# Fitting a nanobody to a bacterial nucleotide sugar dehydrogenase

Consider one aspartate on a strand of a bacterial nucleotide sugar dehydrogenase, our target. A nanobody gathers a tryptophan, an arginine and a tyrosine around this single acid. All structures and binding effects here are computed, not measured.

Target sequence: MGGHCIPIDPFYLTWKAREFGVHTRFIELAGEINRAMPAHIVRRCADALNQHKKSFNGSKILLIGLAYKPNVDDDRESPSYELMDRLTEMGADVSYHDPYVPKIGMTREYAHWAGTPSVAWDQQTISQYDLVLISTWHECLNIQELADWSKFIVDTRNATMSLSPTTRKTKILKA

Starting nanobody: QVQLQESGGGLVQPGGSLRLSCAASGTTLGLYIMGWYRQAPGKERELVASIWRFDRTYYAESVEGRFTISRDNVKNTLYLQMNSLKPEDTAMYYCRDYTTNSWGQGTQVTVSS

Modelled complex:
């Protein structure tokens, strides 16, 4: 059986198996983190509201960014919908602002949000909210304006990284 | 675009009632967040009441229990029922659409004896 014309190197096989195992565990860990992220973000929102002696029930929450990634208009499979659902289930009045998604379309998965329009980006609108949650940050938005008009921000995207801590009036909690 | 027109203001004695209307054109308001604001002479414009999706309502403390915000999606009209009016309620009243940042031109309410 001249079947050893190219013998398989034991180190090569061990290296490939080790590399595959590392990739598999990374995929498993990423999946576990993704499943836990909405609950973690909701907990941070509860912490933020608690600093003002508020609960979710009866609080007004503005979610920034409905698109699933920055600077696109695609909201399919966006994690923002899960956050909006969880916050609404806790009793909050949830709105969103997204300049690329001016109105939520009809989908089977999120039919209860269909037709909901984005709220305006201005002081009179944003200052009404007890909490602002940054889920997706679009580059066209002005972070200084958001900070000036908001009472409290939960930032999941480091969008507030450039703000000076000594001059801002709003509190920021990173998630 | 959304155009808003207020009506129903006027002169009323303390303890009296008025009902303000805000007719909207250019869109259907059923899913919009809408509000009533007022501005007294020499003061900043302040939120009086707002109506949110699923008709959940919010009121300033100074008017809670006396004012009622509502809407009629068939007539595309926002309302503010104002009862037990006080001289402090004297102001120009504006309706506002939070989606398009549209304001009406206002209607005057004057409460005096």
């Amino acid at each position: 059986m001249g079947g050893h014309c190219i013998p398989i190197d034991p180190f090569y096989l061990t290296w490939k198996a080790r590399e595959f195992g590392v990739h598999t565990r990374f995929i498993e860990l990423a999946g576990e983190i993704n499943r836990a992220m909405p609950a973690h973000i909701v907990r941070r929102c509860a912490d933020a509201l608690n600093q003002h002696k508020k609960s979710f029930n009866g609080s007004k929450i503005l979610l920034i960014g409905l698109a699933y990634k920055p600077n696109v208009d695609d909201d399919r499979e966006s994690p923002s919908y899960e956050l909006m659902d969880r916050l609404t289930e806790m009793g909050a009045d949830v709105s969103y602002h997204d300049p690329y998604v001016p109105k939520i379309g009809m989908t089977r998965e999120y039919a209860h949000w269909a037709g909901t329009p984005s709220v305006a980006w201005d002081q009179q609108t944003i200052s009404q909210y007890d909490l602002v949650l940054i889920s997706t940050w679009h580059e066209c938005l002005n972070i200084q304006e958001l900070a000036d008009w908001s009472k409290f921000i939960v930032d999941t995207r480091n969008a507030t990284m450039s703000l000076s801590p000594t001059t801002r009036k709003t509190k920021i909690l990173k998630a | 675009q959304v155009q808003l027109q207020e009506s129903g203001g006027g002169l009323v004695q303390p303890g009296g009632s008025l009902r303000l209307s805000c007719a909207a054109s250019g869109t259907t308001l059923g899913l919009y967040i809408m509000g009533w604001y007022r501005q007294a002479p020499g003061k900043e414009r302040e939120l009086v009441a707002s109506i949110w999706r699923f008709d959940r309502t919010y009121y300033a403390e100074s008017v809670e229990g006396r004012f009622t915000i509502s809407r009629d999606n068939v007539k595309n009209t926002l309302y503010l029922q104002m009862n037990s009016l006080k001289p402090e309620d004297t102001a120009m009243y504006y309706c506002r659409d939070y989606t398009t940042n549209s304001w009406g031109q206002g209607t005057q309410v004057t409460v005096s004896s």

Numbering runs sequentially along each chain, following no antibody scheme. Our aspartate is target Asp93, met by the binder's CDR2 loop, while CDR1 and CDR3 lie along the target stretch from Gly115 to Gln128. Every replacement is made in the best binder so far, which we call the reference.

## Tyr98Glu/Thr99Asp

When Tyr98Glu/Thr99Asp is applied, contact with the target should weaken sharply. In CDR3, Tyr98 rests against target Thr125 and Gln128, and Thr99 against target Pro117. The variant has no reliable placement, perhaps because burying two acids is costly.

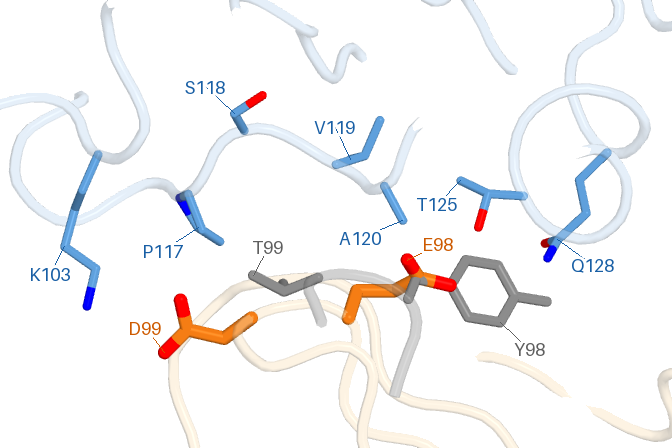
Tyr98Glu/Thr99Asp near target Pro117 and Thr125, with old side chains gray, new ones orange and target residues blue. Each close-up shows one of several predicted models, with close polar atoms joined by dashes; the text counts only contacts that most of the models share.

## Ile33Val/Arg53Lys

Ile33Val/Arg53Lys, placed in the reference, shifts predicted binding very unfavorably. CDR1's Ile33 only grazes the target, while CDR2's Arg53 hydrogen-bonds to the backbone of target Val94. The new contacts are uncertain, but lysine may lack arginine's reach.

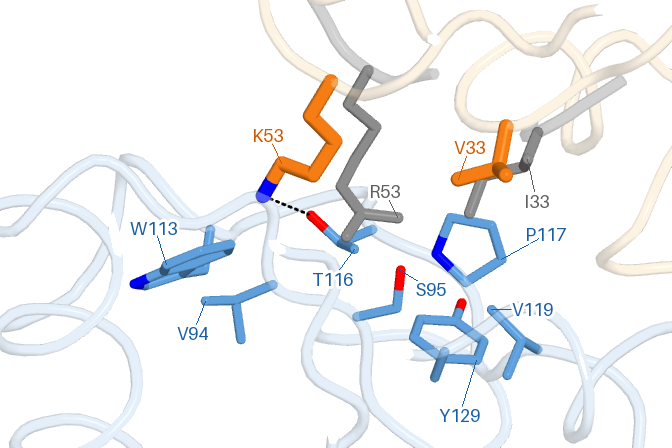
Ile33Val/Arg53Lys near target Val94, Ser95 and Val119.

## Arg53Lys/Thr99Asp

The binder bearing Arg53Lys/Thr99Asp is predicted to engage far less tightly than the reference. Contacts with target Val94 and Pro117 give way to an uncertain fit. Both replacements recur from earlier setbacks, but neither is isolated.

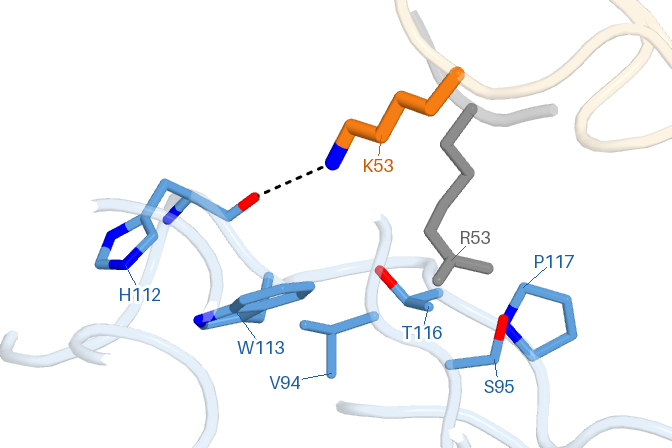
Arg53Lys near target Val94 and His112.

## Tyr98Phe/Thr99Ser

Our prediction for Tyr98Phe/Thr99Ser: an improvement. Phe98 keeps the ring's packing and the backbone hydrogen bond with target Ala120, so the tyrosine hydroxyl seems dispensable. Ser99 still touches target Pro117 and adds a bond to the Ser118 backbone, while binder Arg53 gains one to the backbone of target His112. This becomes the reference.

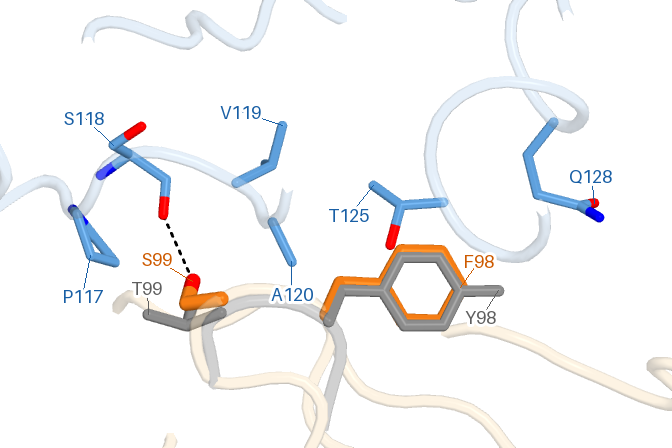
Tyr98Phe/Thr99Ser near target Ser118, Ala120 and Thr125.

## Tyr32Phe/Ser99Met

In the Tyr32Phe/Ser99Met variant, modelled recognition is much poorer. CDR1's Tyr32 and CDR3's Ser99 both touch target Pro117, whereas their successors cannot be placed confidently. Losing serine's hydroxyl beside target Ser118 may contribute.

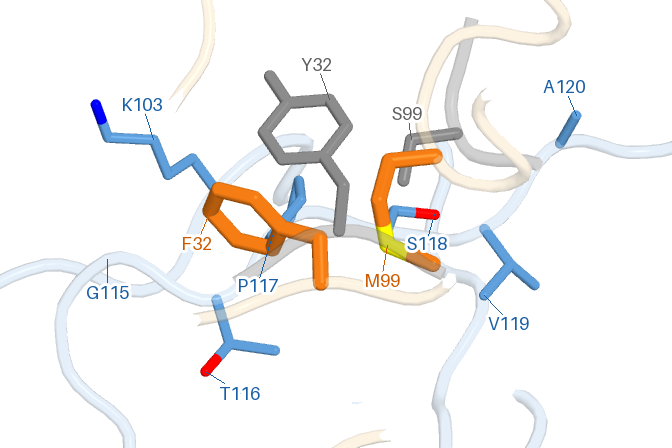
Tyr32Phe/Ser99Met near target Pro117 and Ser118.

## Tyr32His/Arg56His

When Tyr32His/Arg56His is applied, contact is predicted to strengthen. His32 keeps a ring against target Pro117. In CDR2, His56 trades arginine's salt bridge with target Asp93 for a hydrogen bond, suggesting that a compact donor suffices. Binder Arg53 also gains a bond to target Thr116. We carry both histidines forward.

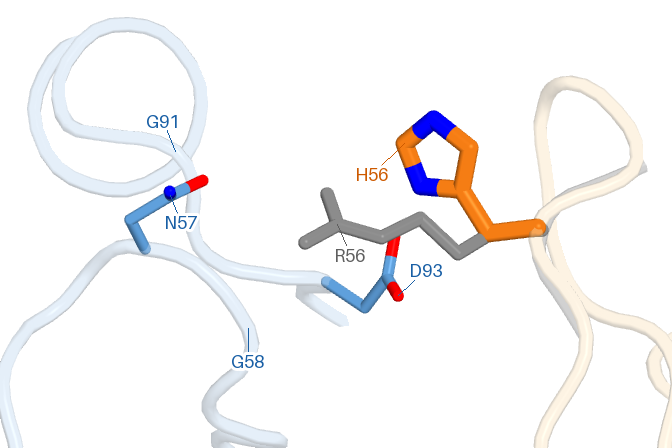
Arg56His near target Gly91 and Asp93.

## Trp52Ala/Phe98Arg

Introducing Trp52Ala/Phe98Arg shifts computed binding steeply for the worse. CDR2's Trp52 spans target Lys60, Asp93 and Tyr129, a surface alanine is presumably too small to cover. The ring at binder position 98 goes too, and no dependable arrangement emerges.

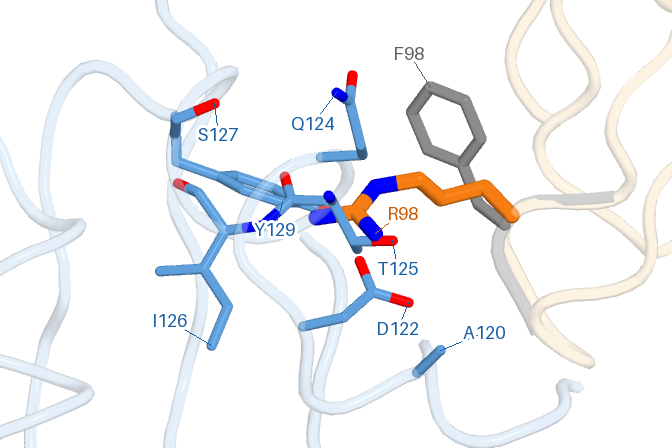
Phe98Arg, laid onto the earlier pose, near target Asp122 and Thr125.

## Ile33Leu/Phe98Met

The binder bearing Ile33Leu/Phe98Met is expected to hold much less tightly than the reference. Ile33 skims target Val119, and Phe98 leans on target Thr125 and Gln128. The new fit is unresolved, but both replacements stay hydrophobic, so shape may matter.

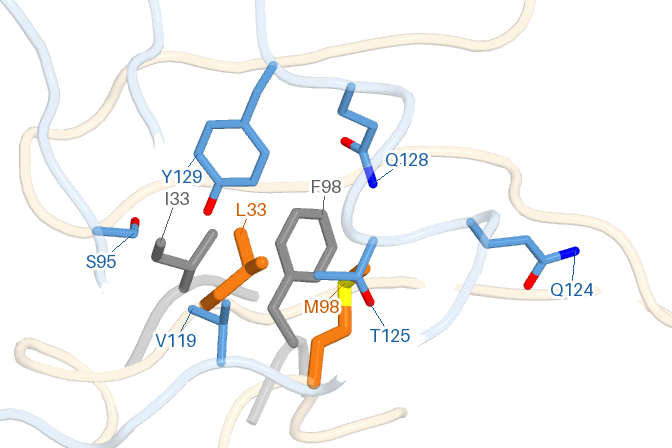
Ile33Leu/Phe98Met near target Val119, Thr125 and Gln128.

## His32Tyr/Phe98Arg

The computed verdict on His32Tyr/Phe98Arg: a large setback. Its contacts are unclear. Tyrosine fits against target Pro117 in earlier designs, so suspicion falls mainly on putting a charge where Phe98 packs.

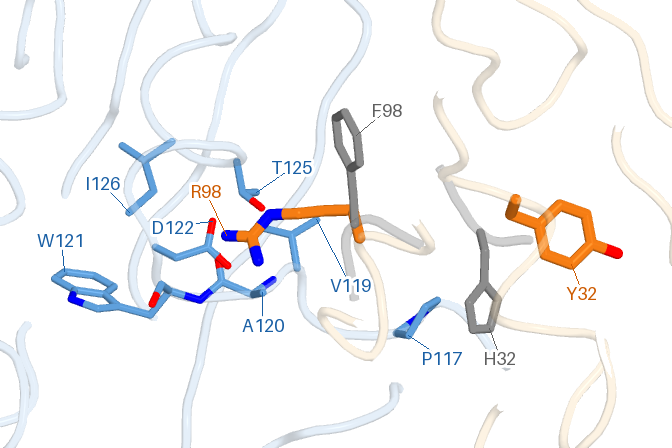
His32Tyr/Phe98Arg, laid onto the earlier pose, near target Pro117 and Thr125.

## His56Arg/Ser99Ile

In the His56Arg/Ser99Ile variant, predicted recognition is far poorer. Arg56 restores the salt bridge with target Asp93, and binder Tyr37 gains a hydrogen bond to target Gln124. Ile99 touches target Pro117 and Val119 but forfeits the Ser118 bond, and binder His32 loses its contact with that proline. These losses may outweigh the gains.

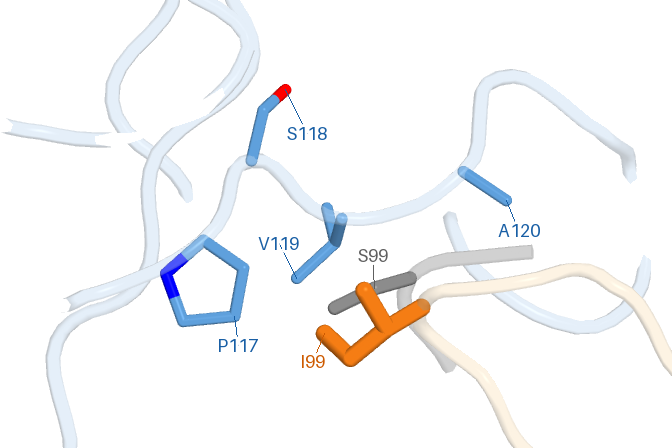
Ser99Ile near target Pro117, Ser118 and Val119.

## Leu31Tyr/Tyr58Leu

When Leu31Tyr/Tyr58Leu is applied, we expect contact to weaken greatly. CDR1's Leu31 sits on target Gly115, while CDR2's Tyr58 touches target Lys60 and hydrogen-bonds to Asp93. The variant has no clear placement, and leucine's side chain cannot supply that bond.

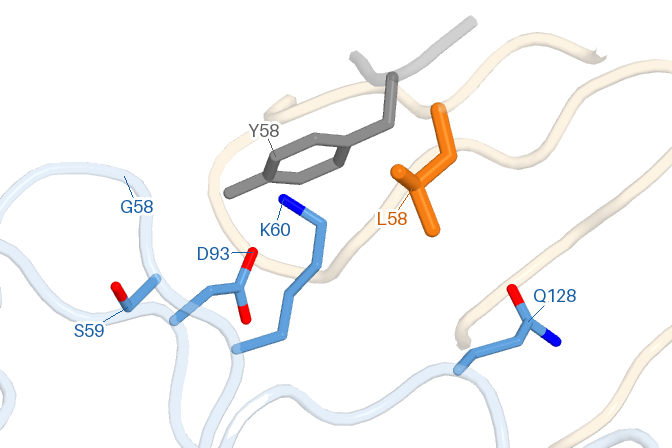
Tyr58Leu near target Lys60 and Asp93.

## His56Arg/Phe98Arg

His56Arg/Phe98Arg, placed in the reference, shifts modelled binding very unfavorably. The new contacts cannot be assigned. Arg56 pairs with target Asp93 in other designs, making the lost ring beside target Thr125 the likelier problem.

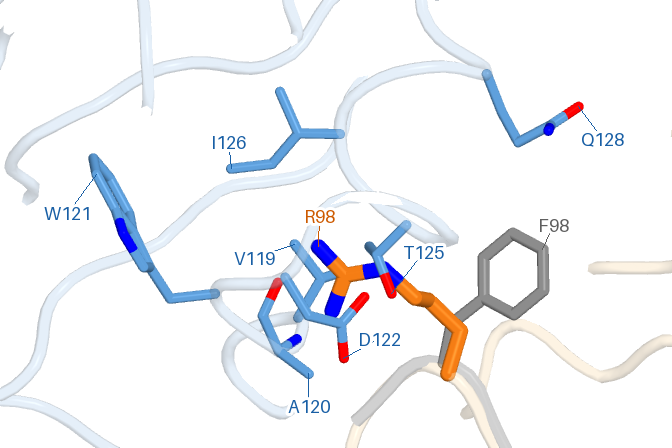
Phe98Arg, laid onto the earlier pose, near target Thr125 and Gln128.

## Arg53Lys/Arg96Met

The binder bearing Arg53Lys/Arg96Met is predicted to engage far more loosely than the reference. Arg53 now contacts target His112, Trp113 and Thr116. CDR3's Arg96 forms a salt bridge with target Asp122 and a hydrogen bond to Thr125. Methionine cannot replace that chemistry, and the variant finds no convincing fit.

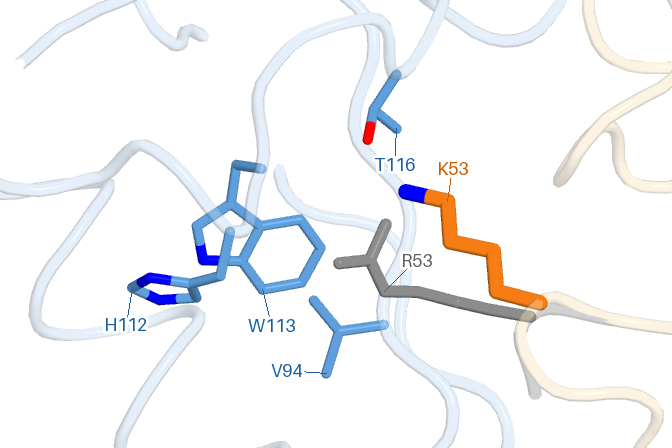
Arg53Lys, laid onto the earlier pose, near target His112 and Trp113.

## Leu31Phe/Asn101Arg

Our prediction for Leu31Phe/Asn101Arg: a major setback. Leu31 meets target Gly115, while CDR3's Asn101 now only brushes target Ala120 and Asp122. Both side chains grow, but without a trustworthy structure the cause stays open.

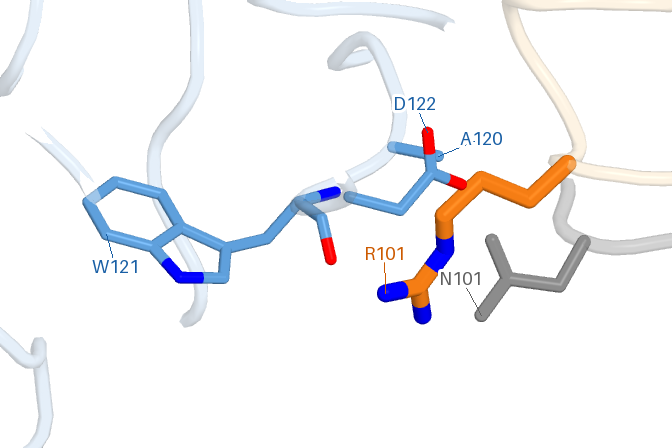
Asn101Arg, laid onto the earlier pose, near target Ala120, Trp121 and Asp122.

## Phe98Trp/Ser99Arg

In the Phe98Trp/Ser99Arg variant, computed recognition is much poorer. Phe98 and Ser99 bond to the target backbone at Ala120 and Ser118. Bulkier residues may prevent that close approach, though their positions are uncertain.

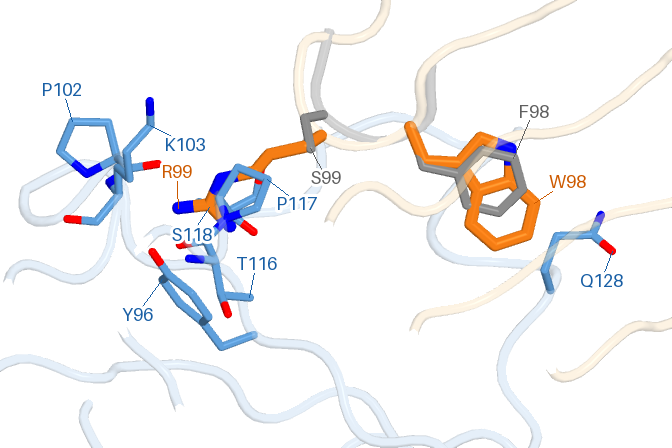
Phe98Trp/Ser99Arg, laid onto the earlier pose, near target Ser118 and Gln128.

## Trp52Tyr/Asn101Glu

When Trp52Tyr/Asn101Glu is applied, predicted contact weakens sharply. No reliable complex emerges. Tyrosine may cover target Lys60 and Tyr129 less fully than tryptophan, and glutamate may repel target Asp122.

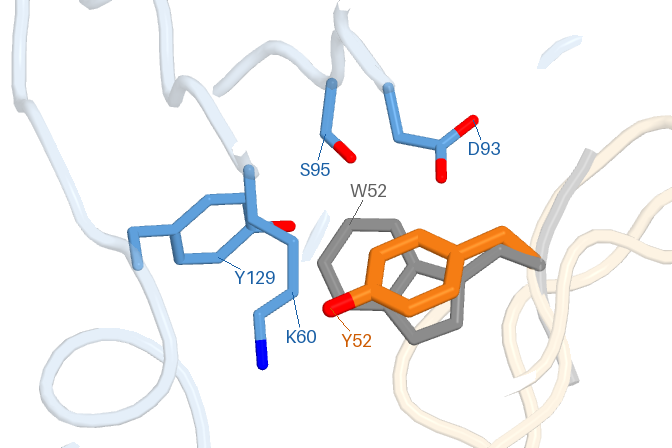
Trp52Tyr, laid onto the earlier pose, near target Lys60, Asp93 and Tyr129.

## Tyr58Arg/Asn101Asp

Adding Tyr58Arg/Asn101Asp to the reference shifts expected binding far downward. The geometry is doubtful, but like charges could meet twice: arginine replaces a ring beside target Lys60, and aspartate replaces an amide near target Asp122.

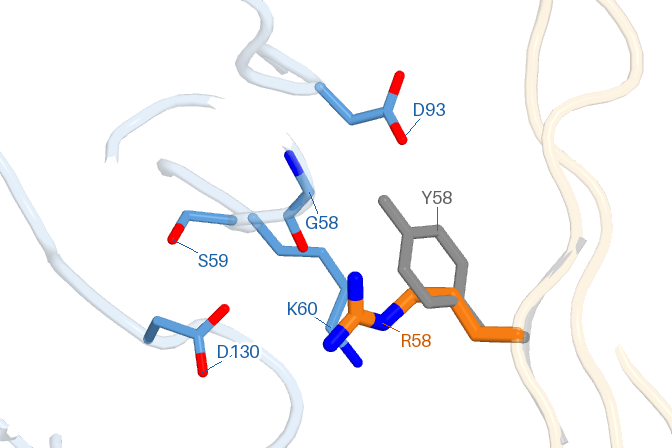
Tyr58Arg, laid onto the earlier pose, near target Lys60 and Asp93.

## Tyr58His/Asn101Tyr

The binder bearing Tyr58His/Asn101Tyr is predicted to engage more tightly than the reference. His58 keeps the bond to target Asp93 and the contact with Lys60, and adds Gly58. Where asparagine hardly reaches, Tyr101 lies across target Ala120, Trp121 and Asp122, hydrogen-bonding to the Trp121 backbone. Framework Trp103 gains contact with target Gln124, although binder Arg53 loses its bond to target Thr116. We keep both replacements.

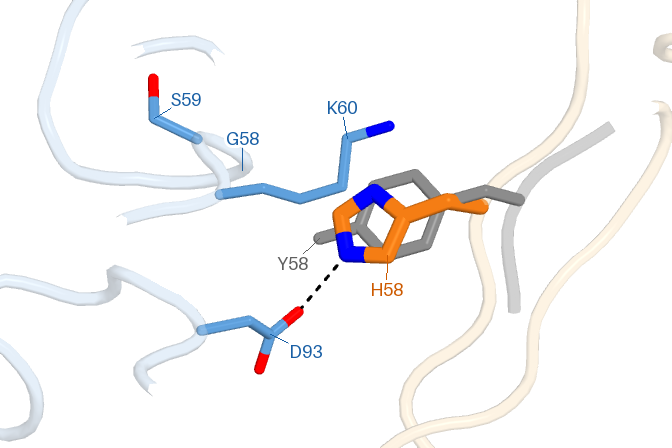
Tyr58His near target Gly58, Lys60 and Asp93.

## Tyr32His/Arg56His/Tyr58His/Tyr98Phe/Thr99Ser/Asn101Tyr

Together these give our best design, with a confidently modelled interface and predicted binding far better than at the start.

Final nanobody: QVQLQESGGGLVQPGGSLRLSCAASGTTLGLHIMGWYRQAPGKERELVASIWRFDHTHYAESVEGRFTISRDNVKNTLYLQMNSLKPEDTAMYYCRDFSTYSWGQGTQVTVSS

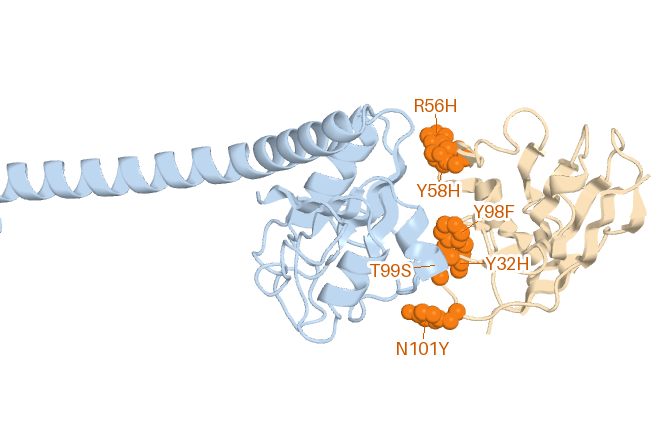
The final complex, with the target pale blue, the binder pale orange and side chains changed from the start as orange spheres.

So what does this target want? Around its Asp93, the predictions favor a broad ring at binder position 52 and compact hydrogen-bonding histidines at 56 and 58. They keep binder Arg53 reaching the backbone of target His112, with Leu31 and His32 covering target Gly115 and Pro117.

In CDR3, they favor Arg96 for the salt bridge to target Asp122, phenylalanine at 98 against target Thr125, a small hydroxyl at 99 for the backbone of target Ser118, and tyrosine at 101 across target Ala120 to Asp122.

They disfavor designs with a smaller residue at binder position 52, lysine at 53, charged or flexible side chains at 98, bulk or charge at 99, or charge at 101. Because every replacement comes with a partner, each of these preferences remains an inference.